Student: The target is nitrogen regulatory protein P-II from Sediminispirochaeta.

Target sequence: MIEMNIIANQSIEEDIIEVLEARGFRDNFSLFSPLFGRGRHGRREASAIWPEKNVMFYIVMEDDQIDVLVADLKMLKEKFEQEGIRCYVKRDISRLL

Starting antibody Fv: VH: QVQLVQSGAEVKKPGSSVKVSCKASGGTFRVRRISWVRQAPGQGLEWMGWIYLSSGNTNYAQKFQGRVIITADESSNTAYMELNSLKSEDTAVYYCAKIGILDFLPNLPPTEDNQDIWGQGTMVTVSS VL: DIVLTQTPLSLPVSLGDQASISCRSSQSLDSSNGGNYLHWYLQKPGQSPKLLIYKVSNRYSGVPDRFSGSGSGTDFTLKISRVEAEDLGVYFCSQDGKGFRYTFGAGTKLELK

In silico complex, binder last:
């Protein structure tokens, strides 16, 4: 199993949700929103201390689902060039409950 | 089916403000983003902006920046569009819509989430 | 913002005619994945707009096969092979291929001669 973490500007939260749902991840992800942070590409003002409003998606999936979803996220990144999208994975995890 | 139901027609004087509501109800999925689009009589469509209902995050068209305020009440699944400093040129039908841009990915199957859904429109007339 | 220019603004037809409507964008709508986020709507009198064609050439659910879309870059076309009475109304192109902002063409009124 694979753990995927997607960190992006809140401006594209809905677009990421739509991708996840279209790929069958309707009820099997967690969303942290808003998430305050700093980024090289984000210019959105959230507060005086934290200039960016971000989101984080936490998703666990089977190994064979990752390539399609990463391709979709790359297409989102191309469409929304000024918004940050970063995707991190950990491999070889197990669900115990 | 999901439906977008808008508030009723309004008549306003120049210099005043109008606030139009748009309630999302029905269907098997939750509407998450609502766009506002207006149409002056005999004219084309103008996109004004959108809002995410859960976060309240907005994006405005450059033409309306500074005059439009789009807000949301997530608990009632309702978006609002307020247009300030009204002029006679602002006389139009105002639509709320879930514009279905879900298929920017090739080969995605059709789903309920990919549907375009438009409200019935709200006529706003600005006259002295 | 990306400007969409439609021609013609008015298109008088007889039933059974072919019809062709052009949409030109101020910037290329091409993407590295070959996608173009250019869409077509039909608005009949007294109704809200209805999606007809999405991503240049894909017919929305329930749209007859007499409607076809084509194009790339800055130039896009909607064609109707045989106009029927139910096809009369105003056609708009729209785009959402760059950033968050949507734009619409000015519309083309398809009407009887």

Tutor: The structures and outcomes here are a model's predictions, plausible but not verified by measurement.

Student: Numbering each chain sequentially, what does VL G99H/F100E do?

Tutor: It is disfavored by the calculation, so the starting design remains the current lead. G99 made a backbone hydrogen bond with target K79, and F100 lay against target S11, I12, F80 and E83. The variant has no reliable pose; perhaps glutamate suits neither the greasy F80 nor the acidic E83.

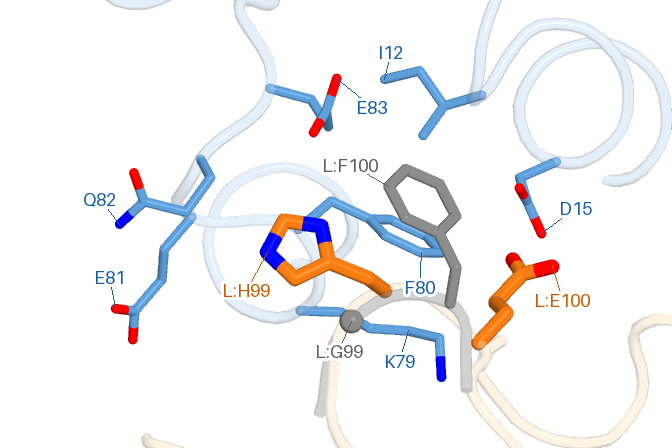
VL G99H/F100E overlaid on the earlier pose near target K79, F80 and E83, with old side chains gray, new ones orange and target residues blue. In every panel, a dashed line is a polar contact in that particular model; a bond that most other predictions lack is treated as absent in the text.

Student: What about VH F104L with VL G99R?

Tutor: That pair outperforms in silico and becomes the current lead. In CDR-H3, L104 keeps target L76 and trades V19 for K79 as the pose shifts. In CDR-L3, R99 retains the backbone bond, rests on target F80 and forms a salt bridge with E83. Arginine suits that mixed surface, though either edit could be responsible.

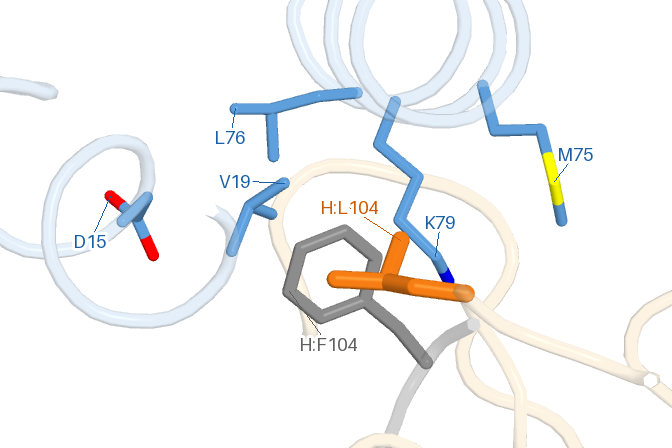
VH F104L with target V19, M75, L76 and K79.

Student: Next is VH R33G with VL S31T.

Tutor: By the model, it is far less likely to bind. VL S31 touched target E78, while R33 in CDR-H1 bridged to target D15 and E18. No dependable pose emerges, plausibly because those acids lose their positive partner.

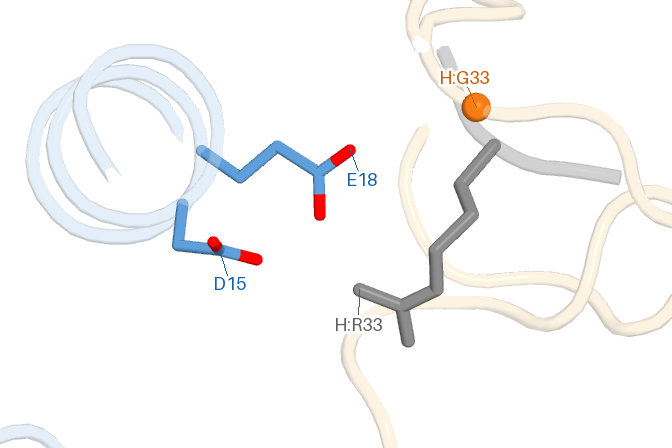
VH R33G with target D15 and E18.

Student: And VH Y52G/L105E?

Tutor: The calculation strongly disfavors it and cannot place it confidently. Glycine removes the CDR-H2 ring that lay on target E14 and hydrogen-bonded to D15 and E18. L105 sat against target D72, which might repel a glutamate.

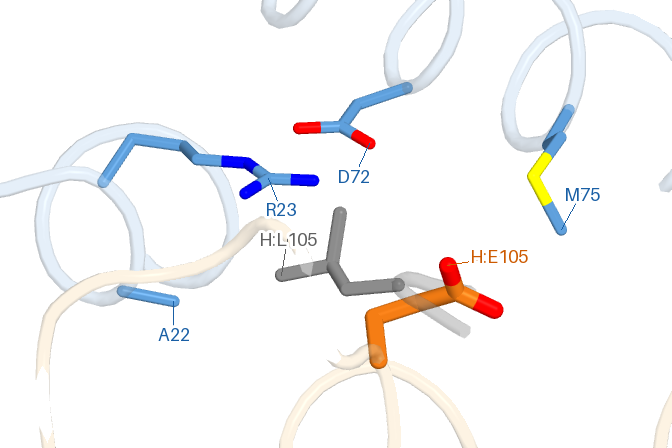
VH L105E overlaid on the earlier pose near target D72 and M75.

Student: How does VH R33N/Y52N/D113W fare?

Tutor: It is predicted to be severely deleterious, and its pose is uncertain. The asparagines may be too short to reach target D15 and E18, and tryptophan cannot reproduce D113's salt bridge with target R26.

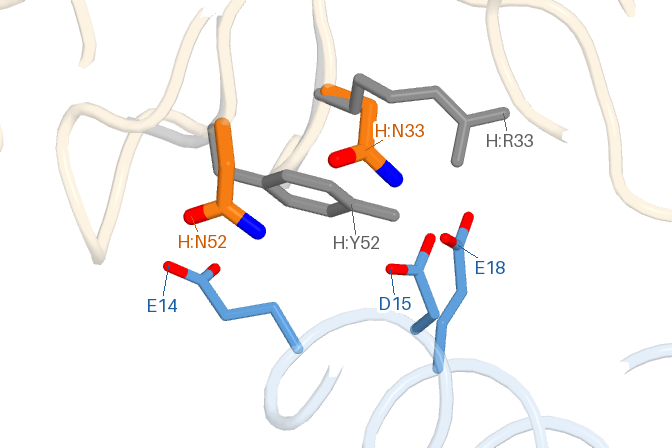
VH R33N/Y52N overlaid on the earlier pose near target E14, D15 and E18.

Student: What happens with VL N33F/Y37W in CDR-L1?

Tutor: It is predicted to be neutral, so the current lead stays. F33 covers target K74, M75 and E78 but gives up asparagine's hydrogen bond to E78, possibly an even trade. W37 meets target M75 and K79, as tyrosine did.

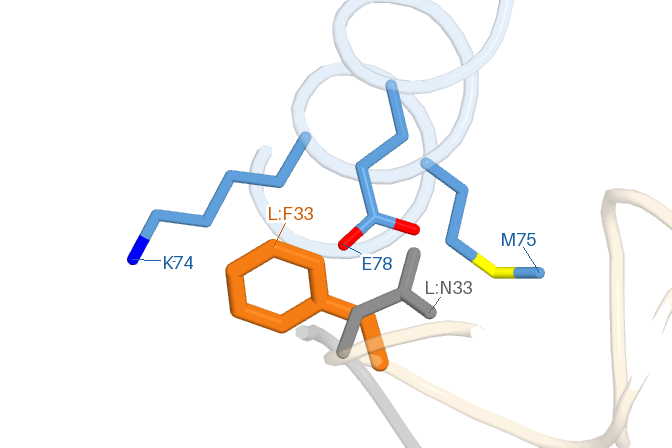
VL N33F with target K74, M75 and E78.

Student: Then VH R33H with VL R99S?

Tutor: This step underperforms badly in silico, yielding no trustworthy pose. Both arginines paired with target acids, VH R33 with D15 and E18 and VL R99 with E83. Shorter, largely uncharged replacements probably cannot do that.

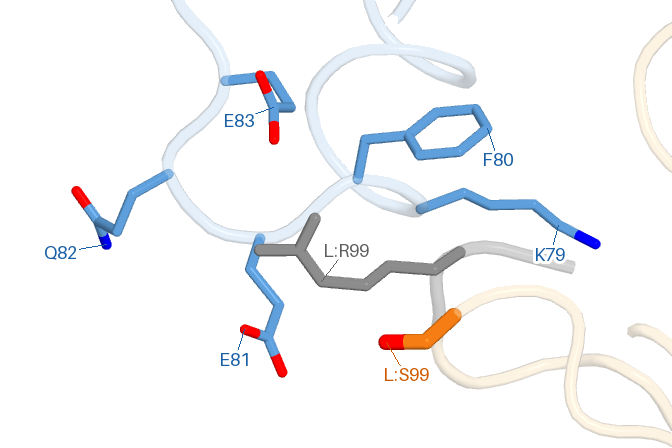
VL R99S with target K79, F80 and E83.

Student: What of VH N57K with VL S32Q?

Tutor: It is predicted to stabilize the complex, and both edits join the current lead. N57 only grazed target S11; lysine bonds to that backbone and pairs with target D15. Q32 keeps just the backbone bond to target E78, while VL N33 gains target K74. The added charge may help, but its effect is not isolated.

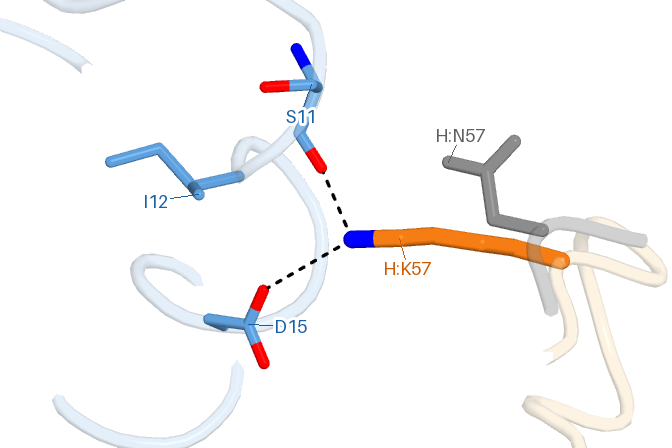
VH N57K with target S11 and D15.

Student: And VH K57P with VL G97F?

Tutor: The calculation sees little difference, and neither is kept. Proline loses lysine's bonds to target S11 and D15, while F97 settles on target E78, where glycine merely brushed K79. Either these offset each other or the lysine matters little.

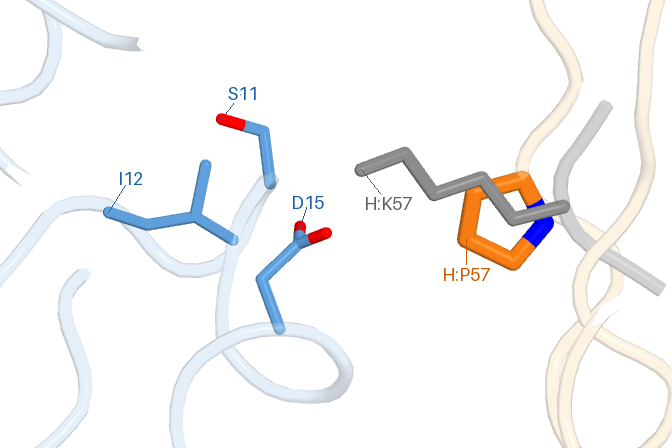
VH K57P with target S11 and D15.

Student: What does VH L104Y/D113S do?

Tutor: It performs about level with the current lead in silico, so it is set aside. Y104 keeps target K79 but loses M75, and serine drops the salt bridge to target R26, suggesting that bridge is dispensable.

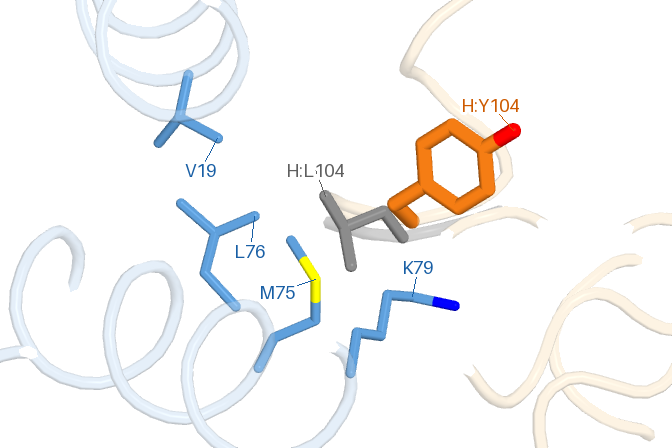
VH L104Y with target M75, L76 and K79.

Student: How about VH I101A/N107Q?

Tutor: Another neutral prediction leaves the current lead unchanged. Alanine surrenders most of isoleucine's contact with target E18, V19 and A22. The longer Q107 gains a hydrogen bond to target R23, which may compensate.

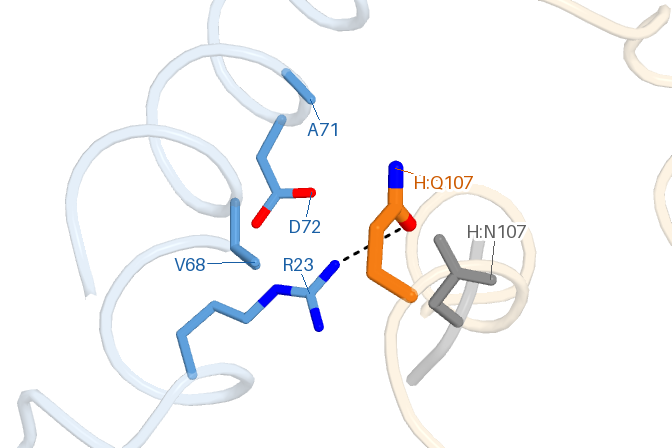
VH N107Q with target R23 and D72.

Student: And VH R33L/S54G?

Tutor: It is predicted to destabilize the complex. Position 54 hardly meets target E14 either way, but leucine loses R33's salt bridge to target E18, the likelier cause. VH R32 picks up E18, apparently without making up the loss.

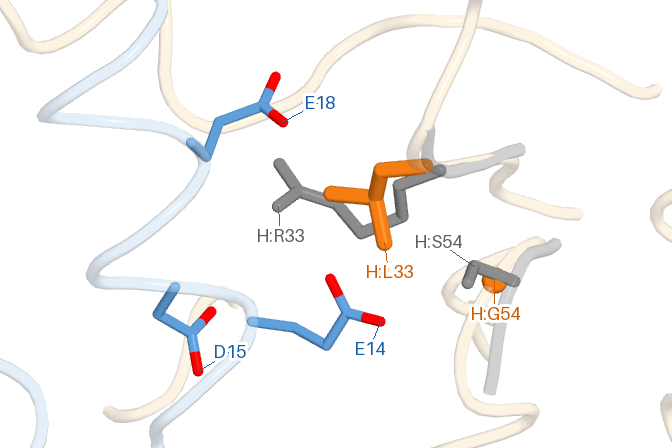
VH R33L/S54G with target E14, D15 and E18.

Student: What follows from VH Y52H/D103H?

Tutor: The calculation favors it, making it the current lead. H52 still lies on target E14 and bonds to D15, though no longer to E18; position 103 has no stable contact before or after. VL G97 and K98 gain contacts with target K79 and E81, while VH K57 loses its bonds. These exchanges don't clearly explain the gain.

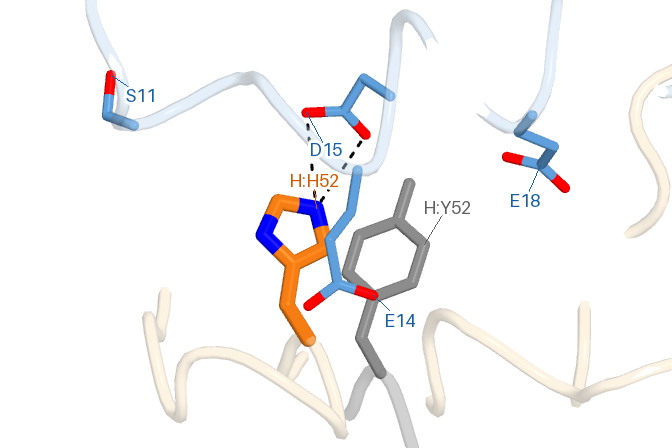
VH Y52H with target E14, D15 and E18.

Student: Now VH R32F with VL F100L?

Tutor: Binding becomes much less likely, by the model. R32 bridged to target E14 and E21 and touched I17; phenylalanine makes no lasting contact. L100 keeps target F80 but loses L76 and K79, and VH L104 also leaves L76. Both ends of the interface seem to loosen.

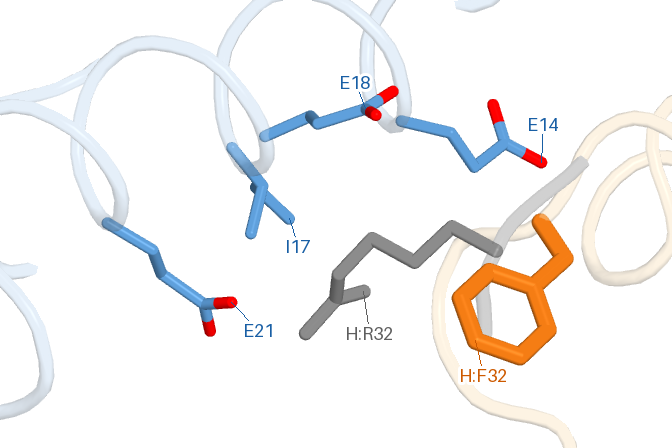
VH R32F with target E14, I17 and E21.

Student: What about VH R32F/I99K with VL K98Y?

Tutor: It is heavily disfavored by the calculation. F32 touches target E18, but arginine's salt bridges are gone, as is VH R33's to E18. Y98 meets target E81 without lysine's charge pairing, and VH 99 stays out of steady contact. Lost pairing with the acids is a plausible cause.

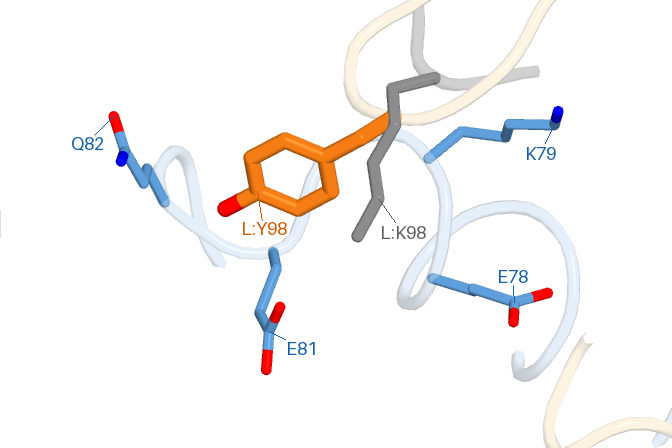
VL K98Y with target E78, K79 and E81.

Student: And VH F29D/R32H with VL Y37P?

Tutor: This is predicted to be beneficial and becomes the current lead. H32 rests on target I17 and E18 and hydrogen-bonds to E21, so a polar ring may suffice in place of arginine. Where F29 had no regular partner, D29 takes over target R26 from VH D113, despite the nearby negative target E21. P37 loses tyrosine's bond to target E78 and only skims K79. No single edit can be credited.

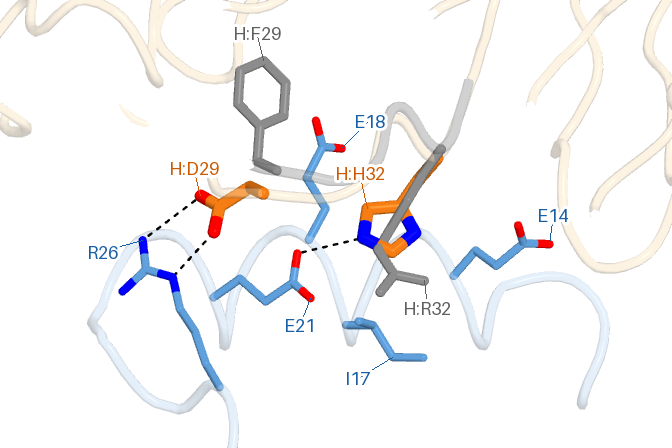
VH F29D/R32H with target I17, E18, E21 and R26.

Student: How does VH I99V with VL K98G do?

Tutor: It is predicted to destabilize the complex greatly. VH I99 scarcely reached target E18, so valine loses little directly. Glycine removes K98's salt bridge to target E81 and its bond to the E78 backbone, probably the larger cost. VH L104 also slips off target M75 and L76.

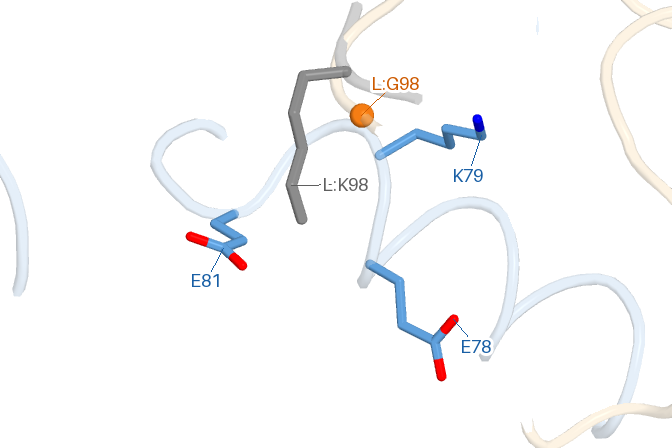
VL K98G with target E78, K79 and E81.

Student: Which design comes out best overall?

Tutor: The current lead, carrying VH F29D/R32H/Y52H/N57K/D103H/F104L and VL S32Q/Y37P/G99R. It far outperforms the start in silico, with a confidently modelled interface.

Final sequences: VH: QVQLVQSGAEVKKPGSSVKVSCKASGGTDRVHRISWVRQAPGQGLEWMGWIHLSSGKTNYAQKFQGRVIITADESSNTAYMELNSLKSEDTAVYYCAKIGILHLLPNLPPTEDNQDIWGQGTMVTVSS VL: DIVLTQTPLSLPVSLGDQASISCRSSQSLDSQNGGNPLHWYLQKPGQSPKLLIYKVSNRYSGVPDRFSGSGSGTDFTLKISRVEAEDLGVYFCSQDGKRFRYTFGAGTKLELK

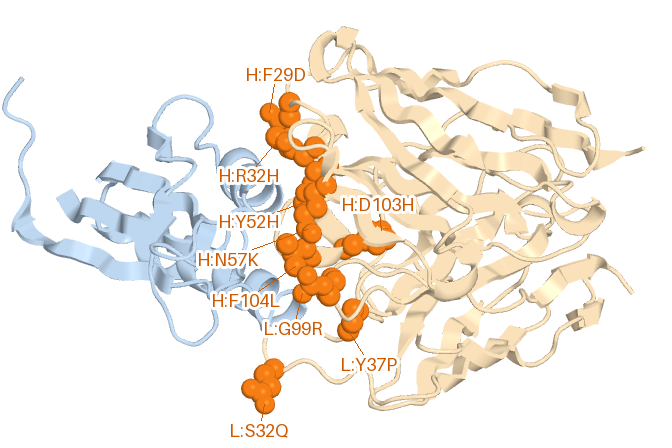
The final complex, with the target pale blue, the binder pale orange and side chains that differ from the start as orange spheres.

Student: So what does this target want from a binder?

Tutor: The predictions favor positive or hydrogen-bonding partners for two acidic patches, with hydrophobic contact between them. At the first patch, VH R33 pairs with target D15 and E18, flanked by polar rings: VH H52 at target E14 and D15, and VH H32 at target E21. At the second, VL K98 and R99 pair with target E81 and E83, while CDR-L1 bonds to target E78 and VL D96 to target K79. Between them, VH L104 and L105 and VL F100 cover target V19, M75, L76 and F80. VH 57, 101 and 113 and VL 33 and 37 appear more tolerant.

Since edits came in groups, the cautions are inferences. The predictions argue against replacing VH R33 or VL K98, stripping the ring from VH 52, putting phenylalanine at VH 32, or placing glutamate at VH 105 or VL 100, beside the target's own acids.